A Minibinder at the Surface of Oxidoreductase UcpA

A 70-residue minibinder was modelled against the oxidoreductase UcpA from the Terrabacteria group. Every structure and binding outcome described here was computed, and none was measured.

Target sequence: MAKLDGKVALITGAALGLGQGIASVYAKYGAKLCLFDRDPQVEATAQELRDSYQIDIISYIGDVSRLEDLEAAVSQTIQAFGHLDIACCNAGICKLAPFEEMTDQIRDQHINVNIKGVWNTCQATIKPMLKQRAGAIVIASSVTGGFGC

Starting binder: SNIFYFRIGPDDDEDDDDYEQRDSVVLETDNGQRYRMEMRLEKRGDRYRLTLRLRNLDTGEEEEQVLADI

A model of the two together, with the target as the first chain:
Amino acid sequence: MAKLDGKVALITGAALGLGQGIASVYAKYGAKLCLFDRDPQVEATAQELRDSYQIDIISYIGDVSRLEDLEAAVSQTIQAFGHLDIACCNAGICKLAPFEEMTDQIRDQHINVNIKGVWNTCQATIKPMLKQRAGAIVIASSVTGGFGC
Amino acid sequence: SNIFYFRIGPDDDEDDDDYEQRDSVVLETDNGQRYRMEMRLEKRGDRYRLTLRLRNLDTGEEEEQVLADI
Repeated sequence: MAKLDGKVALITGAALGLGQGIASVYAKYGAKLCLFDRDPQVEATAQELRDSYQIDIISYIGDVSRLEDLEAAVSQTIQAFGHLDIACCNAGICKLAPFEEMTDQIRDQHINVNIKGVWNTCQATIKPMLKQRAGAIVIASSVTGGFGC
Repeated sequence: SNIFYFRIGPDDDEDDDDYEQRDSVVLETDNGQRYRMEMRLEKRGDRYRLTLRLRNLDTGEEEEQVLADI
């Protein structure tokens, strides 16, 4: 198992659940992190990991459906840590709208956010990685079965 | 529902060679729609090209975009 010492990772969907679990593993192995989530809980998650593992972590509260949020988070990551080695796209974290007010437009928006989020994350992270001539993109898709049913 | 992984940059052995990496993942939305996202990274000399392709597996509709050509 390779250590992640010296690696910098951006993890989307990192506030809770599977994304939080991925962030914990990366932190345990020494990665510096940018944790990205629309849920403000991501800052508490970041603080828990700082306290537990004594690693450098920043957080960004943003929406993966907004490319400019991801570009800003990538920029802050590079400003803080000098580079970006790993982008971890956690596609399985979209919450459902309440039943009673679900419309076709809301349903389409949720579909687009999940898929667009992975697309936008790849788009925002690939240019710095190509400039560095180094990096890796990981897409984790596990809402129903990819990671331990 | 798989982990999709690809890597940018030289390995120890064949850093100068042209190459192509492809991988894809099936992504499910909350309402059960399924999409295949395919990524293709091509290295030709000193240039890299990344292409994303998204296919709705229920309708067959496809979208493709070159995200980087550097």

Residues numbered 70 or below belong to the binder, and all higher numbers cited belong to the target. The binder's first strand paired with a target strand, its Phe4, Phe6 and Ile8 making backbone hydrogen bonds with Ile139, Ile137 and Gly135. Its other strands laid mostly nonpolar side chains against a helical surface that included Ile115, Val118, Trp119, Cys122, Ile126 and Leu130. Each step edited the best design so far, called the template, which was replaced only when a variant was predicted to bind better.

The first step, L52V, shortened a leucine that rested on the target's Trp119 from the binder's fourth strand. With L52V applied, binding was predicted to be maintained, and the template stood. Valine still reached the tryptophan, which apparently sufficed in this setting.

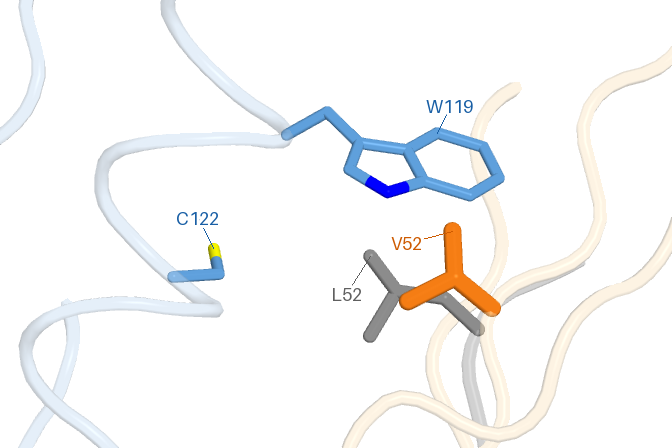
L52V beside the target's Trp119 and Cys122, with the old side chain gray, the new one orange and target residues blue. Each close-up shows one of several predicted models, with close polar atoms joined by dashes; the discussion ignores those that don't recur across predictions.

F6A removed the ring from a first-strand residue whose backbone bonded to Ile137. With it in place, the modelled binder engaged the target about as well as the template. Alanine kept the hydrogen bond, suggesting that this position contributed mainly through its backbone.

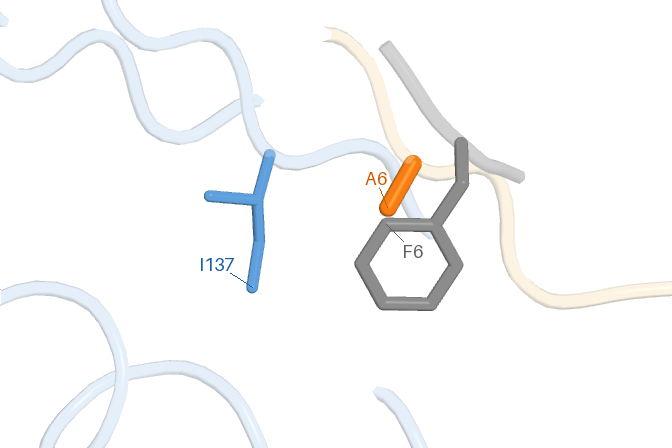
F6A beside the target's Ile137.

I3L altered a loop residue that only grazed Val138 and Ile139. For this variant, predicted affinity stayed about level. The model could not place the complex with confidence, however, so the tie was doubtful and had no structural explanation.

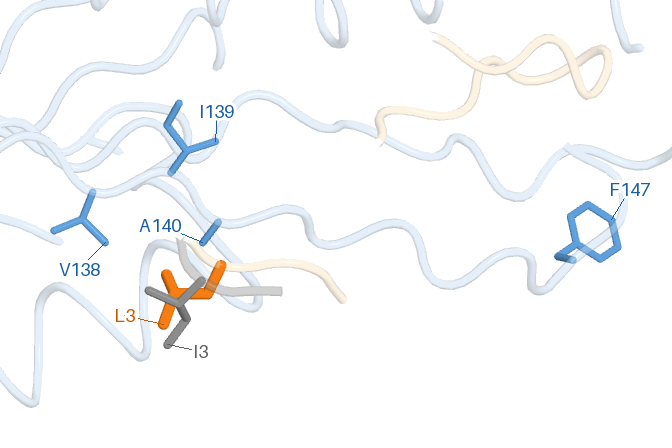
I3L near the target's Val138, Ile139, Ala140 and Phe147.

Q33F+Q65M replaced two glutamines, Gln33 brushing Ile111 and Gln65 lying on Trp119. With these edits applied, binding was expected to be much the same. Phe33 settled on Ile111 and Met65 stayed on Trp119, but Ile8, Leu27 and Met37 lost some packing, which may have offset any gain.

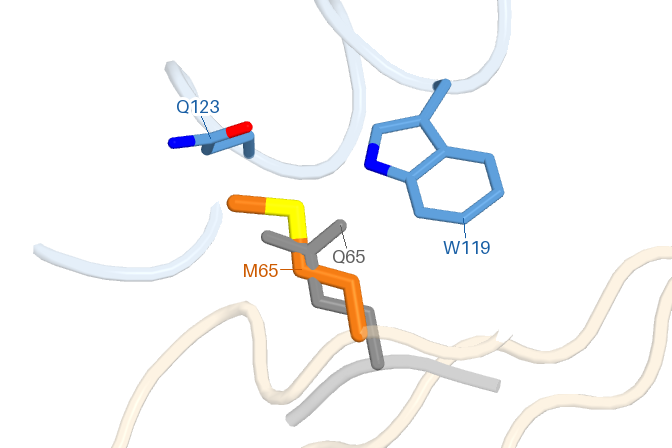
Q65M beside the target's Trp119 and Gln123.

E28I+E63F exchanged two acidic residues for nonpolar ones. Glu28, in the second strand, had no consistent target contact, and Glu63, in the fifth, skimmed Trp119. With the pair in place, the target was predicted to be engaged far better, and the variant became the template. The binder shifted and Phe63 packed on Trp119, while Ile28 still had no consistent partner. Adding aromatic contact and removing charge near a nonpolar surface could both have helped, but the edits were not separated.

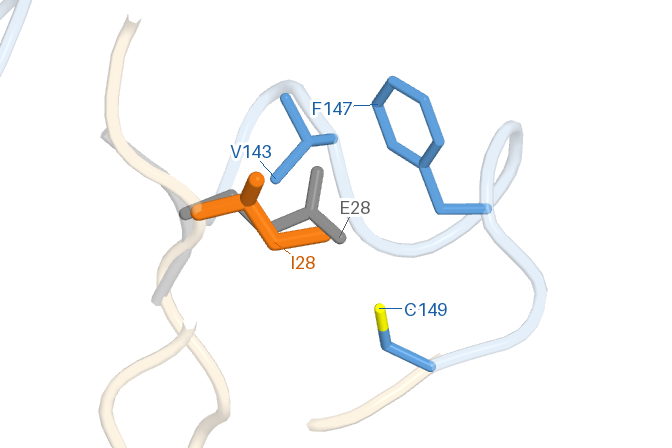
E28I with the target's Val143, Phe147 and Cys149.

D30M replaced a second-strand aspartate that lightly touched Ile93 and Cys94. Predicted affinity fell steeply relative to the template, and the edit was dropped. No reliable pose emerged. The site may have needed a short polar group, though the aspartate's slight contacts did not explain so large a loss.

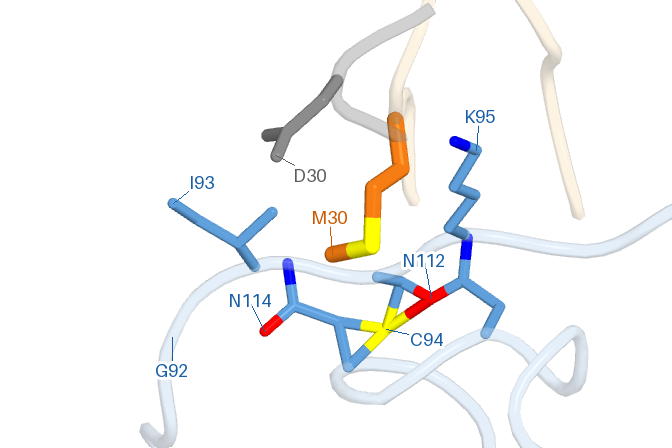
D30M near the target's Ile93, Cys94, Asn112 and Asn114.

L27Y put a large aromatic residue where a second-strand leucine lay against Ile115. With L27Y applied, modelled binding was greatly reduced, and the template was kept. The complex again could not be placed reliably, so crowding by the tyrosine ring was only a possible cause.

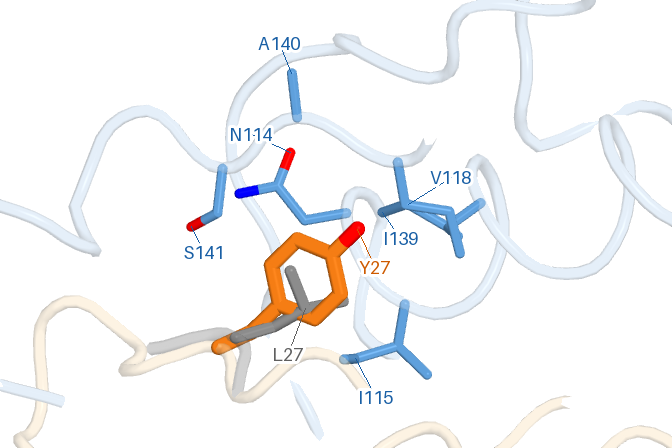
L27Y among the target's Asn114, Ile115, Val118 and Ile139.

Y48Q changed a fourth-strand tyrosine that leaned on Leu130. With glutamine in place, the target was engaged better in the prediction, and the edit was carried forward. Gln48 kept the packing and added a hydrogen bond to the backbone of Leu130, while the binder moved and Ile70 met Lys127. Backbone carbonyls near the end of a helix often lack partners, which probably made an amide a good fit.

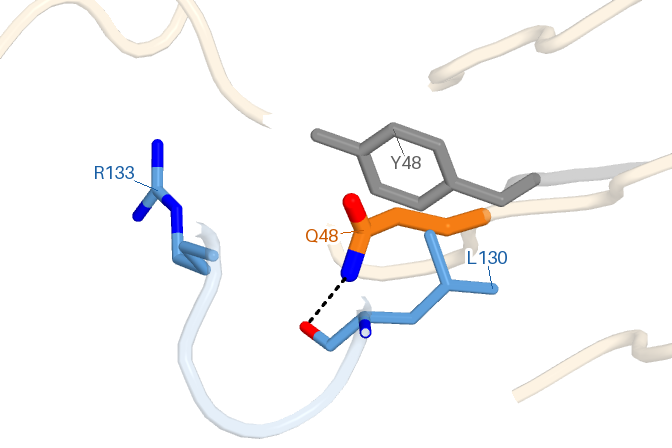
Y48Q beside the target's Leu130 and Arg133.

I8N+D30K+L67I touched three strands. Ile8 had nestled among Ile126, Met129, Leu130, Ala134 and Gly135, Asp30 had lain against Cys149, and Leu67 had covered Trp119, Cys122 and Gln123. Computed affinity fell sharply, and the variant was discarded. Asn8 merely grazed Arg133, Lys30 moved onto Cys94 and Leu96, and Ile67 retained only Gln123. The strand pairing also slipped, with Phe4 and Phe6 losing their backbone bonds and Asn2 taking up Ile139. Loss of a nonpolar anchor at position 8 was a plausible cause, although any of the edits could have contributed.

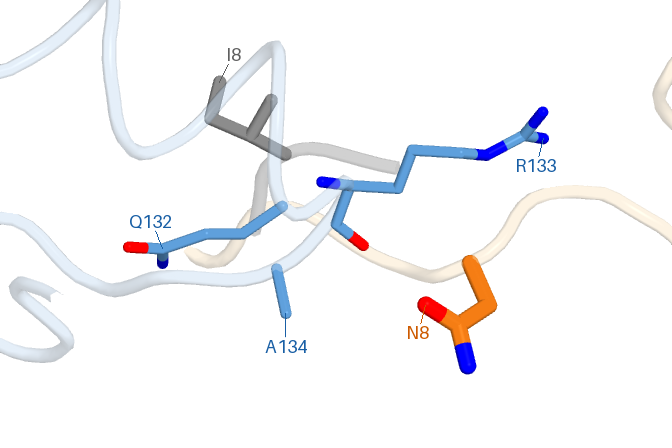
I8N near the target's Gln132, Arg133 and Ala134.

Q33Y+L50I altered Gln33, at the fringe of Ile111, and Leu50, which pressed on Ile126 from the fourth strand. With both applied, binding was predicted to be reduced, and neither was kept. Tyr33 found Phe99 and Ile50 touched Ile126 and Leu130, but Gln48 lost its hydrogen bond and Leu67 left Trp119 and Cys122. The new packing apparently did not repay these losses.

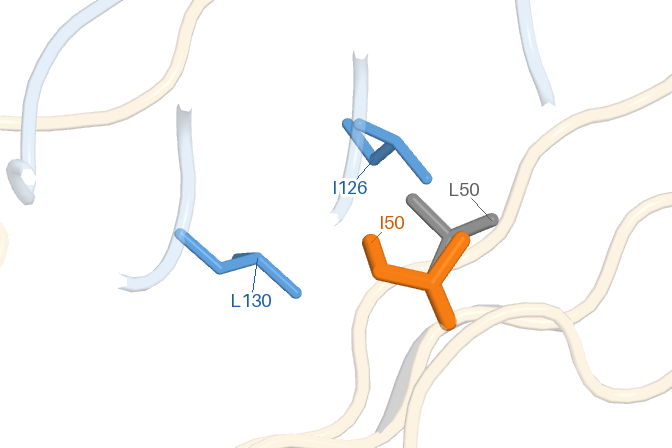
L50I beside the target's Ile126 and Leu130.

T29A trimmed a second-strand threonine that touched Ile115. With it in place, the target was expected to be engaged about equally well, so the template stood. Ala29 lay against Asn112 instead, and the threonine side chain seemed dispensable.

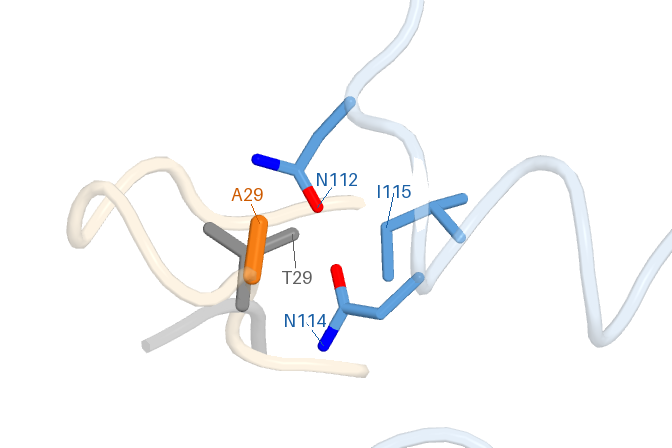
T29A near the target's Asn112, Asn114 and Ile115.

Y35I replaced a third-strand tyrosine that also rested on Ile115. For this variant, predicted affinity fell, and the tyrosine was retained. Isoleucine touched the same residue, so the contacts did not explain the decline; a broad ring may simply have covered the patch better.

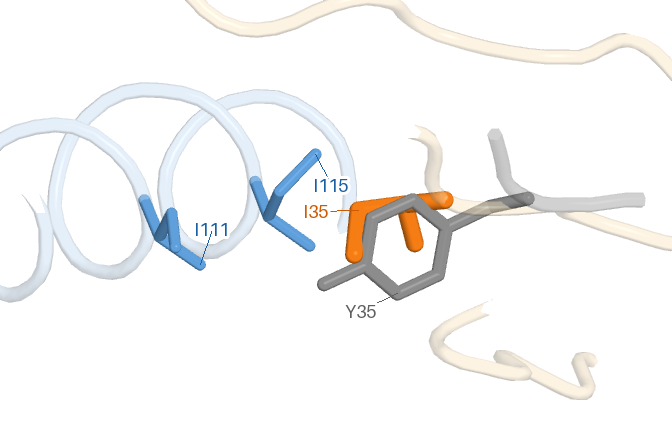
Y35I beside the target's Ile111 and Ile115.

L67M offered a more flexible chain where the fifth-strand leucine spanned Trp119, Cys122 and Gln123. With L67M applied, modelled binding was maintained, and the template did not change. In a shifted pose, Met67 exchanged Cys122 for Ile126, which Ile8 gave up. Packing seemed to have been redistributed with no net benefit.

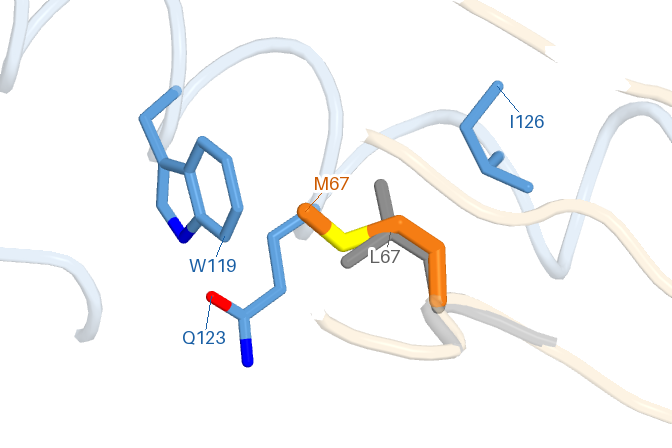
L67M against the target's Trp119, Gln123 and Ile126.

P10K introduced a positive charge at a loop proline in slight contact with Arg133. The variant was predicted to engage the target as well as the template and was not adopted. Lys10 made no lasting contact, which probably spared it repulsion from the arginine, and Asp46 formed a hydrogen bond with Arg133.

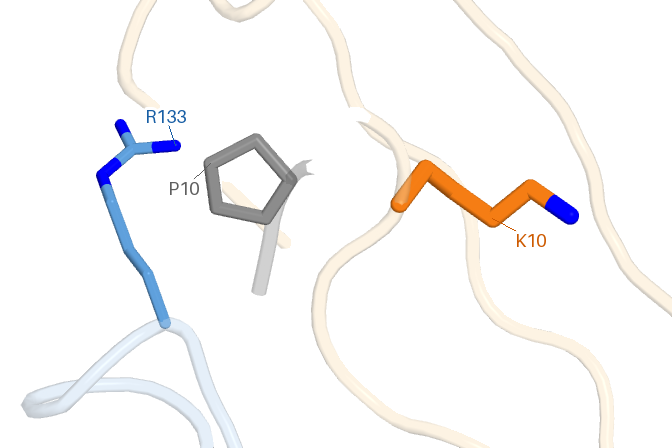
P10K near the target's Arg133.

L52V was then tried on the current template, where Leu52 still lay on Trp119. Predicted affinity fell, and leucine stayed. Valine again touched the tryptophan, but the binder shifted. The contacts did not show why a once neutral edit now carried a cost; its effect apparently depended on the edits adopted in between.

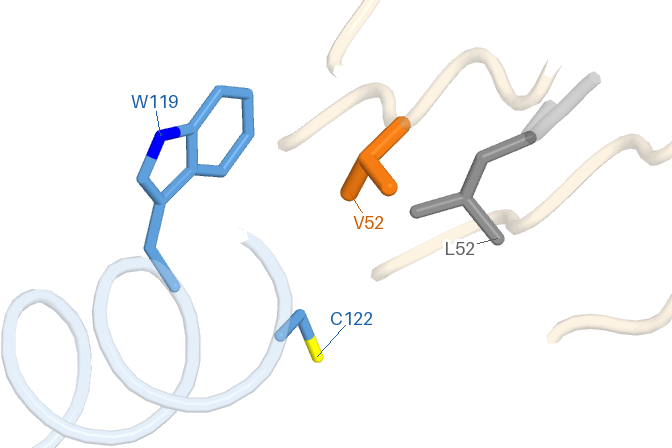
L52V beside the target's Trp119 and Cys122.

L50F enlarged the leucine that sat on Ile126. With L50F applied, binding was predicted to be enhanced, and this became the template. Phe50 reached both Ile126 on the helix and Ile137 on the strand, probably filling the nonpolar space between them. As the pose adjusted, Leu52 gained Cys122 and Phe63 left Trp119.

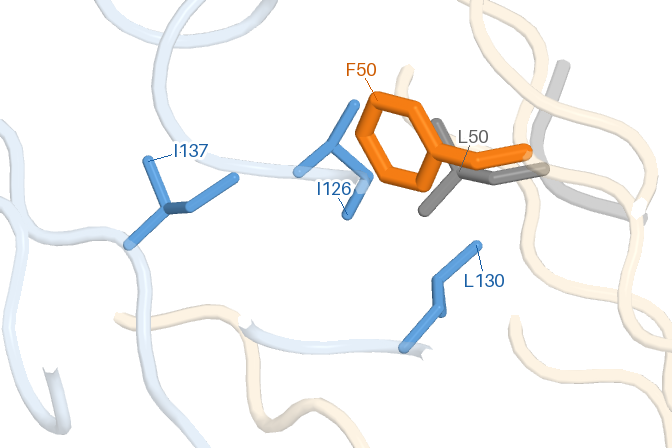
L50F among the target's Ile126, Leu130 and Ile137.

L27S+T29A+L41Y shrank two second-strand residues and enlarged one in the third. Leu27 had touched Ile115 and Ile139, Thr29 had touched Asn112 and Ile115, and Leu41 had scarcely reached Leu130. With all three in place, the modelled binder engaged the target better, and the set was carried forward. Tyr41 packed on Leu130, while Ser27 only brushed Thr144. The second strand settled differently, with Val26 on Ile139, Ile28 on Ile115 and Val118, and the backbone of Ala29 bonded to Asn114. Smaller side chains may have permitted this arrangement, but no edit could be credited alone, and T29A had earlier been neutral by itself.

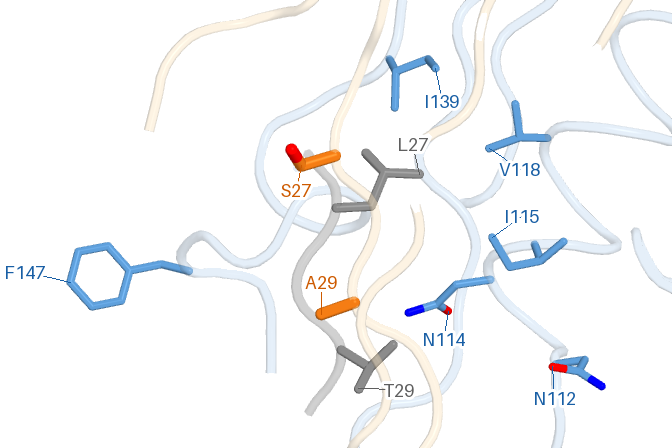
T29A and L27S near the target's Asn114, Ile115, Val118 and Ile139.

I28E+D30E+L52M came next. Ile28 now packed on Asn114, Ile115 and Val118, Asp30 made hydrogen bonds to the backbone of Val113, Asn114 and Ile115, and Leu52 touched Trp119 and Cys122. Computed affinity fell, and the template was kept. Met52 preserved the leucine's contacts, but Glu28 had no stable partner, Glu30 lost the backbone bonds, and Ala29 let go of Asn114. A charge probably suited the nonpolar patch poorly, and glutamate may have been too long to meet the backbone as aspartate had. A new salt bridge from Asp46 to Arg133 did not make up the difference.

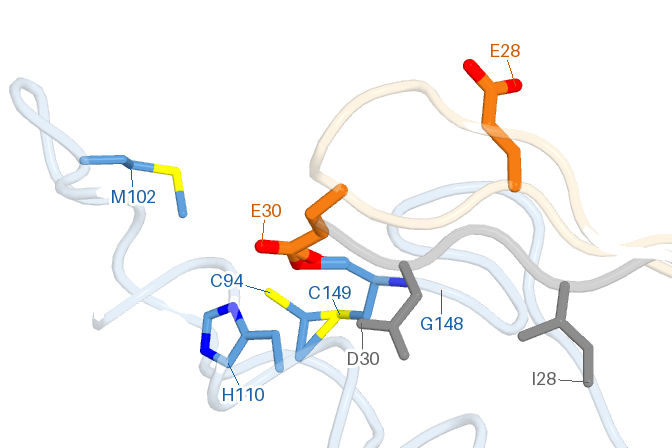
D30E and I28E with the target's Cys94, Met102, His110, Gly148 and Cys149.

F50G+L52I removed the ring that bridged Ile126 and Ile137 and reshaped the leucine on Trp119 and Cys122. With these edits applied, predicted binding was greatly reduced, and both were discarded. Gly50 hardly reached the target, Ile52 lost Cys122, and the pose shifted. An emptied pocket was a likely cause, though glycine can also destabilize a strand and L52I may have shared the blame.

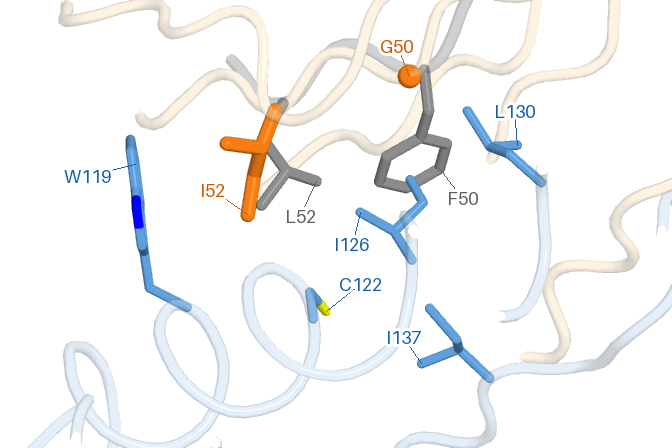
F50G and L52I near the target's Trp119, Cys122, Ile126 and Ile137.

The best design overall therefore carried L27S+E28I+T29A+L41Y+Y48Q+L50F+E63F. Its interface was modelled with confidence, and it was predicted to bind far better than the starting design.

Final binder: SNIFYFRIGPDDDEDDDDYEQRDSVVSIADNGQRYRMEMRYEKRGDRQRFTLRLRNLDTGEEFEQVLADI

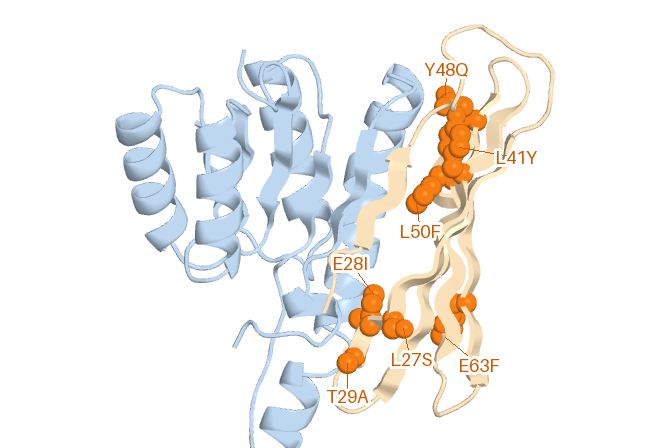
The whole final complex, with the target pale blue, the binder pale orange and side chains that differ from the start as orange spheres.

The predictions favored a binder that paired with the target's strand from Gly135 to Ile139, through the backbone at positions 4, 6 and 8, and covered the adjacent helical surface with nonpolar side chains. That cover included isoleucine at 8 against Ile126 and Met129, phenylalanine at 50 between Ile126 and Ile137, leucine at 52 and leucine or methionine at 67 on Trp119, and isoleucine at 28 and tyrosine at 35 on Ile115. Polar groups were favored where they met target backbone, with glutamine at 48 bonding to Leu130 and aspartate at 30 to the stretch from Val113 to Ile115. Small residues at 27 and 29, tyrosine at 41 and phenylalanine at 63 were supported only in combination with other edits.

The predictions disfavored tyrosine at 27, methionine at 30, isoleucine at 35 and, once the interface had changed, valine at 52. On the weaker evidence of combined edits, they also argued against a polar residue at 8, glutamate at 28, longer charged side chains at 30, and isoleucine or glycine at 50.